User: The target is a DUF465 domain-containing protein from Acidobacteriota: MIKLSEEQVKEILYKENPEFKQLKDKHASFEARLQELLKKSRLSNEEELELHEIKKQKLILKDKMYQMIREYRETHKSE
The starting minibinder is: SQIFDLDGFRLEARRLSKNEAWQLDDSAPGLGYRVLIRRENGIWKVTVINFEKGPAPPFEYDTLDEVLNFLKDFFDFDDKVLARIFN

This is the structural model for those sequences.
């Protein structure tokens, strides 16, 4: 029986689970946009709202991804 | 307790015991999380509570460094904030 690290599970899920891949890719897109906004010396009111929404969406995506990581580890510790 | 401003979001960190238990409240507008961090019998347990869905089973880690990496990856907490919370 092989015990897998979280990082190994993330790699497996990214390759083998289309839903996980979509979540990770969407999170990366939000991260890239967040970094663009954070580079600005000033943000408009609309950009401030976008920043808050991006941060909220990133948390929702991470919550789903870590739920999938936990489930994978639980179902594969008897392998 | 310690209060941090993280890009407009408020993080409140409470030490619940000397070196073995913490509560972190990270609130986004319309979405809130609570993280309970405990060290029990040499194992670090991290419970994430999404206020809309309730608590999930805890994540278990062997080291504090793994806990810090989880917090950075999940919540984007930076090293300075984490050092102040856990030191």
């Amino acid at each position: 029986m092989i015990k897998l690290s979280e990082e190994q599970v993330k790699e497996i899920l990214y390759k083998e689970n289309p839903e996980f891949k979509q979540l990770k890719d969407k999170h990366a897109s939000f991260e890239a946009r967040l970094q663009e906004l954070l580079k600005k010396s000033r943000l408009s009111n609309e950009e401030e709202l976008e920043l808050h929404e991006i941060k909220k969406q990133k948390l929702i995506l991470k919550d789903k991804m870590y739920q999938m990581i936990r489930e994978y580890r639980e179902t594969h510790k008897s392998e | 307790s310690q209060i941090f401003d993280l890009d407009g979001f408020r993080l409140e960190a409470r030490r619940l015991s000397k070196n073995e238990a913490w509560q972190l409240d990270d609130s986004a507008p319309g979405l809130g999380y609570r993280v309970l961090i405990r060290r029990e019998n040499g194992i670090w347990k991290v419970t994430v509570i999404n206020f809309e869905k309730g608590p999930a089973p805890p994540f278990e880690y062997d080291t504090l460094d793994e806990v810090l990496n989880f917090l950075k990856d999940f919540f984007d907490f930076d090293d300075k904030v984490l050092a102040r919370i856990f030191n």
Where is the site?

Model: It lies on the target's helices, mainly from L51 to R70, where L59, I60 and Y66 sit among charged residues. All structures and outcomes here are computed rather than measured. Each variant is compared with the parent sequence, the best design so far, which only an improvement replaces.

User: Should F9E with D76L bind worse than the parent sequence?

Model: Yes, far worse, by prediction. The binder's F9, on strand 2, rests against target H52 and K55; glutamate keeps both through polar bonds. Binder L76 reaches target L34 but gives up a salt bridge to K58. Losing either the ring or that bridge could be responsible.

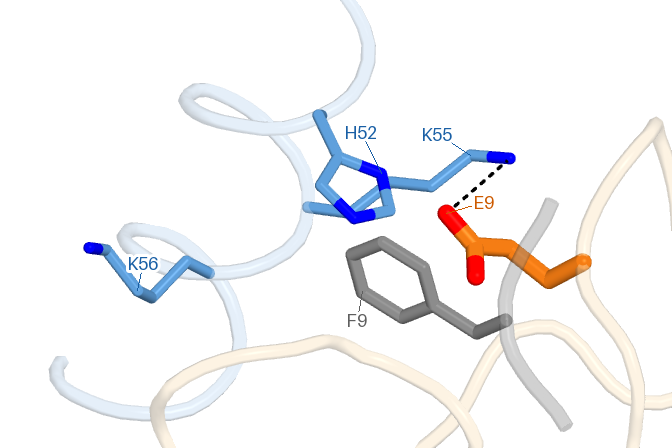
F9E beside target H52, K55 and K56, with the old side chain gray, the new one orange and target residues blue. These views use one predicted model apiece and draw its polar contacts as dashes; some don't hold up in repeat predictions, and the text doesn't count them.

User: Is L31M with K53F and A56V predicted to gain or lose affinity?

Model: It loses predicted affinity. Binder M31 still touches target K56 and I60, F53 only grazes target D63, and V56 adds packing against target R70. The binder's Y33 trades target D63 for the backbone of L59, but no single cause stands out.

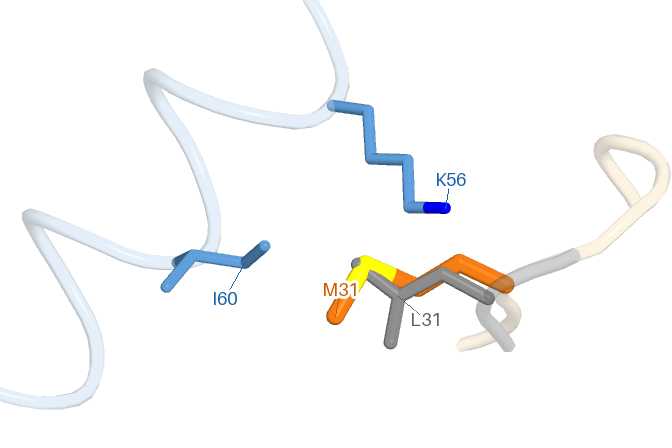
L31M with target K56 and I60.

User: Would N50E with F75L tighten or loosen the modelled grip?

Model: Loosen it, in the model. The binder's N50, on strand 5, hydrogen-bonds to target D63, whereas glutamate brings a like charge near it. Binder L75 also largely loses the ring's contact with target L59. Repulsion and thinner packing may both contribute.

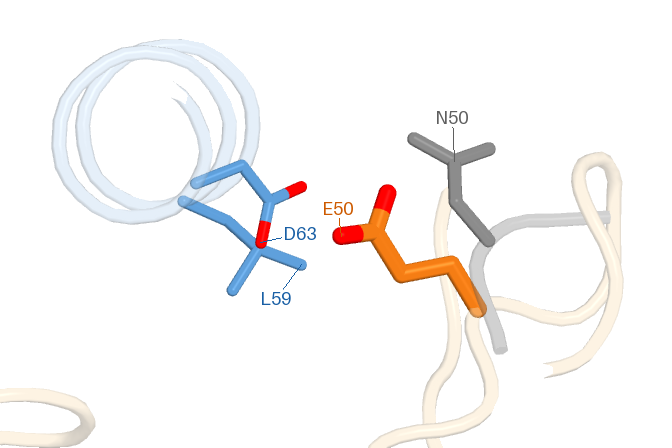
N50E with target L59 and D63.

User: Could D7H with A28W and D73Y boost predicted binding?

Model: No, predicted binding falls sharply. The binder's helical D73 pairs with target K10 and K62 and hydrogen-bonds to Y66; uncharged tyrosine makes only a backbone bond to K62, plausibly a costly exchange. Binder H7 meets target L38, while W28 lies against target H52 instead of K56.

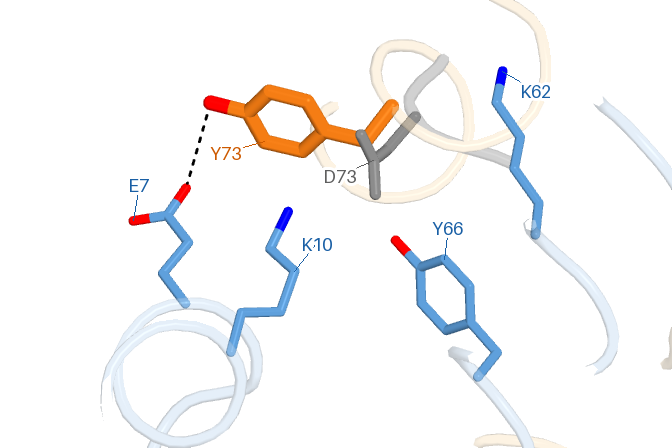
D73Y with target E7, K10, K62 and Y66.

User: Is L31S with F74L expected to bind worse?

Model: Yes, it is expected to be much worse. At binder position 31, small, polar serine loses target K56 and I60. The binder's helical F74 spans target L59, K62, D63 and Y66, but leucine reaches only the first two. Both changes remove nonpolar contact, the likely cost.

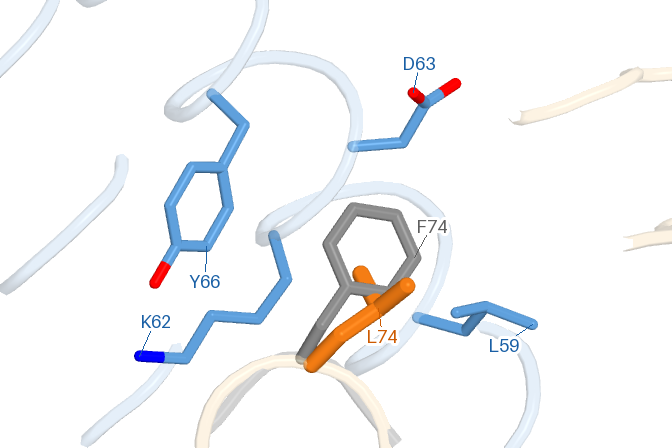
F74L with target L59, K62, D63 and Y66.

User: Does F59M with F70I gain or lose computed affinity?

Model: Computed affinity drops steeply. The binder's F59, on strand 7, lies against target Y66 and R70, a good setting for a flat ring, and methionine makes only glancing contact. Binder I70 keeps target Y66, which points tentatively to F59M.

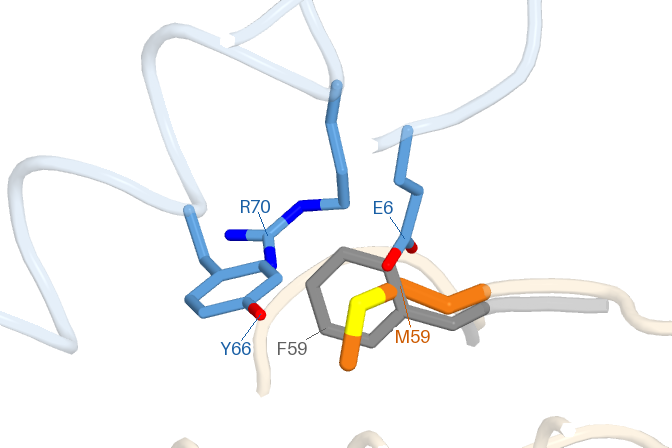
F59M with target E6, Y66 and R70.

User: Would G8H with F70M tighten or loosen the predicted hold?

Model: Neither; the prediction is about level. Binder H8, in a loop, hydrogen-bonds to target E48 and touches L51, while binder L6 loses its backbone bond to target K55. Binder M70 still meets target Y66, suggesting that a ring is optional there.

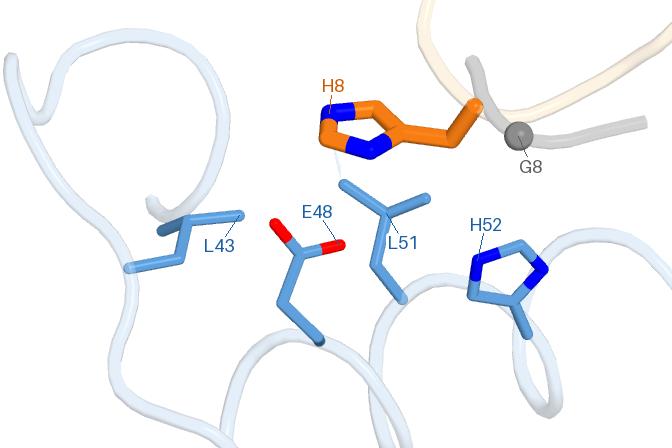
G8H with target L43, E48, L51 and H52.

User: Could F9N with Y33G strengthen modelled binding?

Model: No, modelled binding is far weaker. Binder N9 replaces ring packing with a hydrogen bond to target K55. On strand 4, glycine gives up the binder tyrosine's packing on target L59 and D63 and its bond to D63. The binder shifts, perhaps for want of both rings.

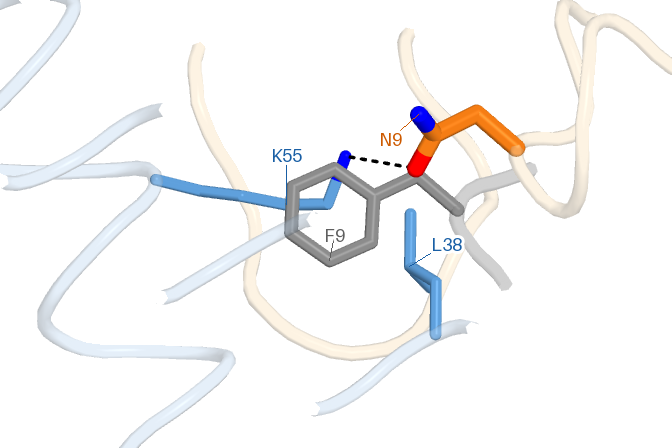
F9N with target L38 and K55, the old binder laid onto the new pose.

User: Should A56L with D76K bind worse than the parent sequence?

Model: Yes, the prediction is far worse. The binder repositions, with its L56 against target D63. Its loop residue D76 pairs with target K58 despite nearby E31; lysine loses that bridge and merely brushes target H27. The charge reversal may be unwelcome, though it is not isolated.

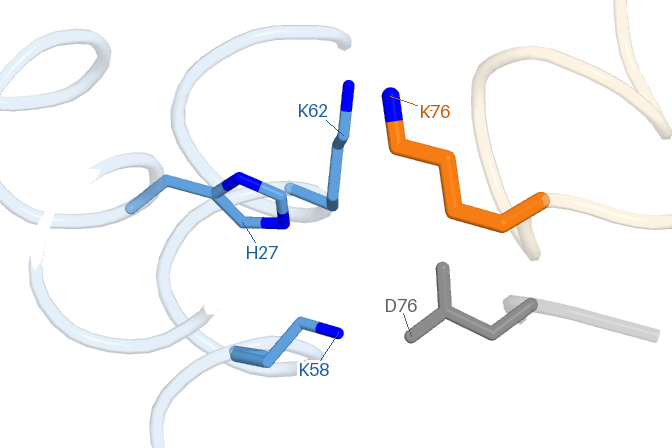
D76K with target H27, K58 and K62.

User: Does L6Y with Y33D gain or lose predicted affinity?

Model: It is predicted to lose affinity. Binder position 6 drops its backbone bond to target K55. Binder D33 hardly reaches target L59 and loses D63, probably because a short acid neither covers a leucine nor suits another acid.

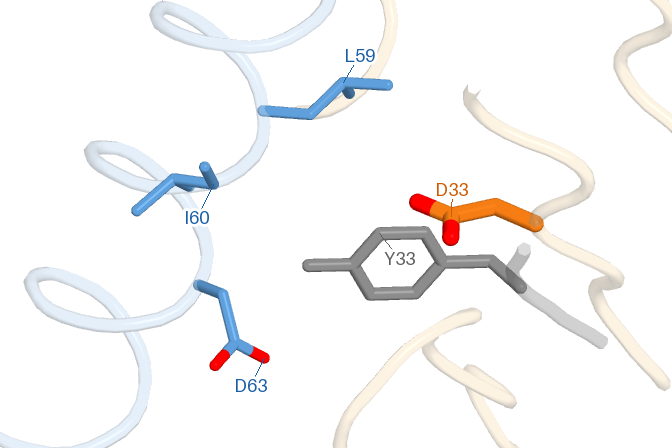
Y33D with target L59, I60 and D63.

User: Would E52V with P55I and N87Q tighten or loosen the computed grip?

Model: Tighten it, by computation, so this becomes the parent sequence. None of these binder positions touches the target steadily, before or after. Elsewhere, binder D7, F9 and G30 gain contacts with target L38, L51 and H52 respectively, while binder Y33 loses target D63. The effect may be indirect; the contacts leave it unexplained.

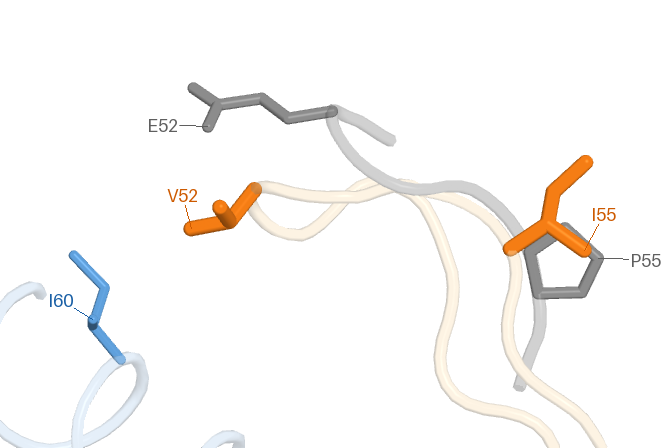
E52V and P55I with target I60.

User: Could F9K with Y61L boost expected binding?

Model: No, expected binding is far poorer, and no reliable arrangement emerges. In the parent sequence, F9 covers target L51, H52 and K55, and Y61 hydrogen-bonds to target E6. Lysine could be repelled by K55, and leucine cannot make that bond, but both explanations are inferences.

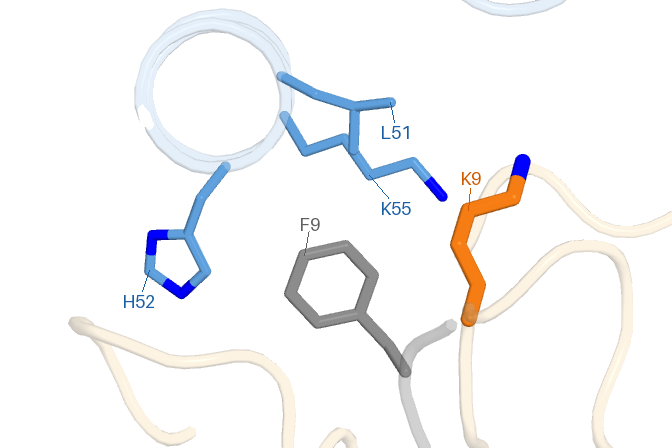
F9K laid onto the parent sequence's pose, with target L51, H52 and K55.

User: Is D26Y with F74M predicted to bind worse?

Model: No, it is predicted to bind better, and both changes carry forward. Binder Y26, on strand 3, reaches target L59, where aspartate has no steady contact. Binder M74 loses target K62 but, unlike leucine, keeps D63 and Y66 as well as L59. Binder F9 also moves onto target K56 and L59. Fuller burial of L59 may explain the gain.

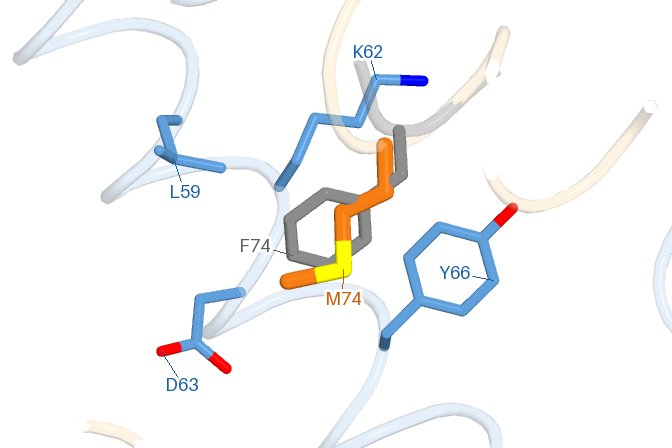
F74M with target L59, K62, D63 and Y66.

User: Does L6V with L31F and A56K gain or lose modelled affinity?

Model: It loses affinity in the model. Binder F31 keeps leucine's partners, target K56, L59 and I60. Binder V6 makes a backbone bond to target K55, and the new lysine touches target Q67. However, binder D7, F9 and A28 lose target L51, L59 and K56 respectively, possibly through crowding.

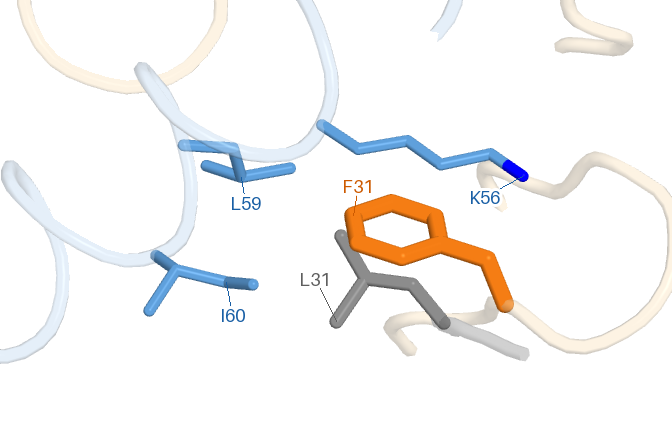
L31F with target K56, L59 and I60.

User: Would L31M with K53H tighten or loosen the predicted grip?

Model: Neither; it is predicted to stay about the same. Binder M31 keeps target K56 and L59 but misses I60. Binder H53 gives up lysine's salt bridge to target D63, so that bridge appears dispensable.

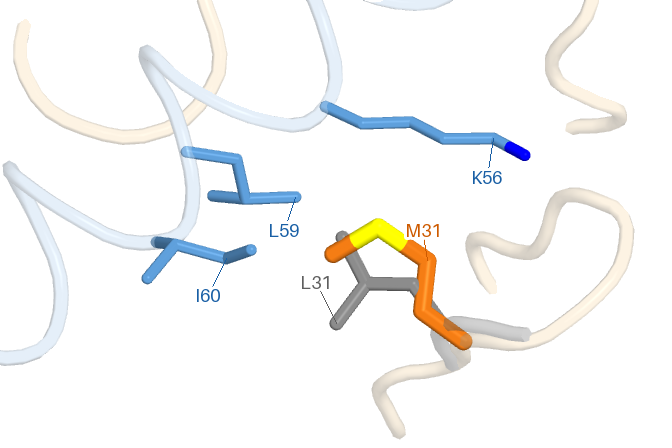
L31M with target K56, L59 and I60.

User: Could P29I with Y61S boost computed binding?

Model: No, computed binding is much weaker. Binder I29 keeps the loop's backbone bond to target K56, but short S61 loses tyrosine's packing and hydrogen bond with target E6. That loss may matter, as may removing a loop-stiffening proline.

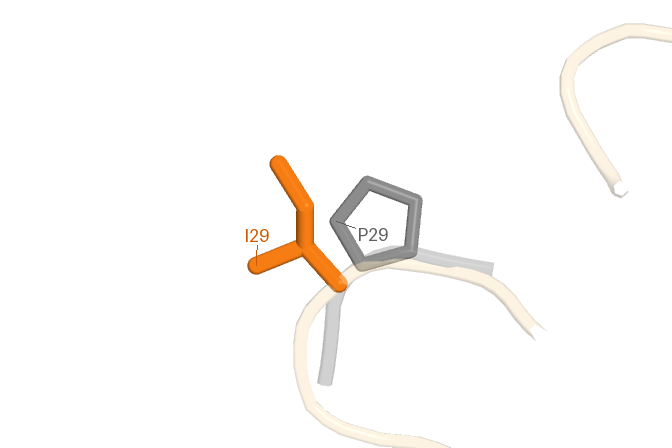
P29I, with no target residue close enough to be drawn.

User: Which design comes out best?

Model: The one carrying D26Y, E52V, P55I, F74M and N87Q, with a confidently modelled interface and far better predicted binding than the start: SQIFDLDGFRLEARRLSKNEAWQLDYSAPGLGYRVLIRRENGIWKVTVINFVKGIAPPFEYDTLDEVLNFLKDMFDFDDKVLARIFQ

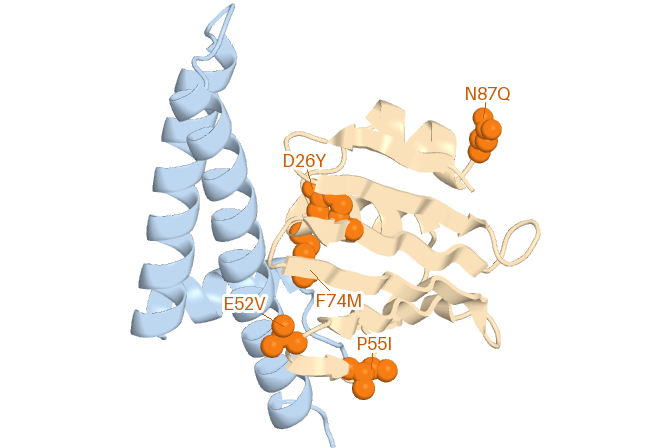
The final complex, with the target pale blue, the binder pale orange and side chains that differ from the start as orange spheres.

User: What does this target want from a binder?

Model: The predictions favor nonpolar cover around target L59, supplied by binder F9, Y26, L31, Y33, M74 and F75. They also favor rings at binder F59, against target Y66 and R70, and Y61, bonded to target E6. Acids suit binder position 73, facing target K10 and K62, and position 76, facing K58. Methionine appears acceptable at binder positions 31, 70 and 74.

They disfavor charged or small polar replacements for binder F9, shrinking Y33 or Y61, and placing acids near target D63. Every variant combines changes, so these preferences for individual positions remain inferences.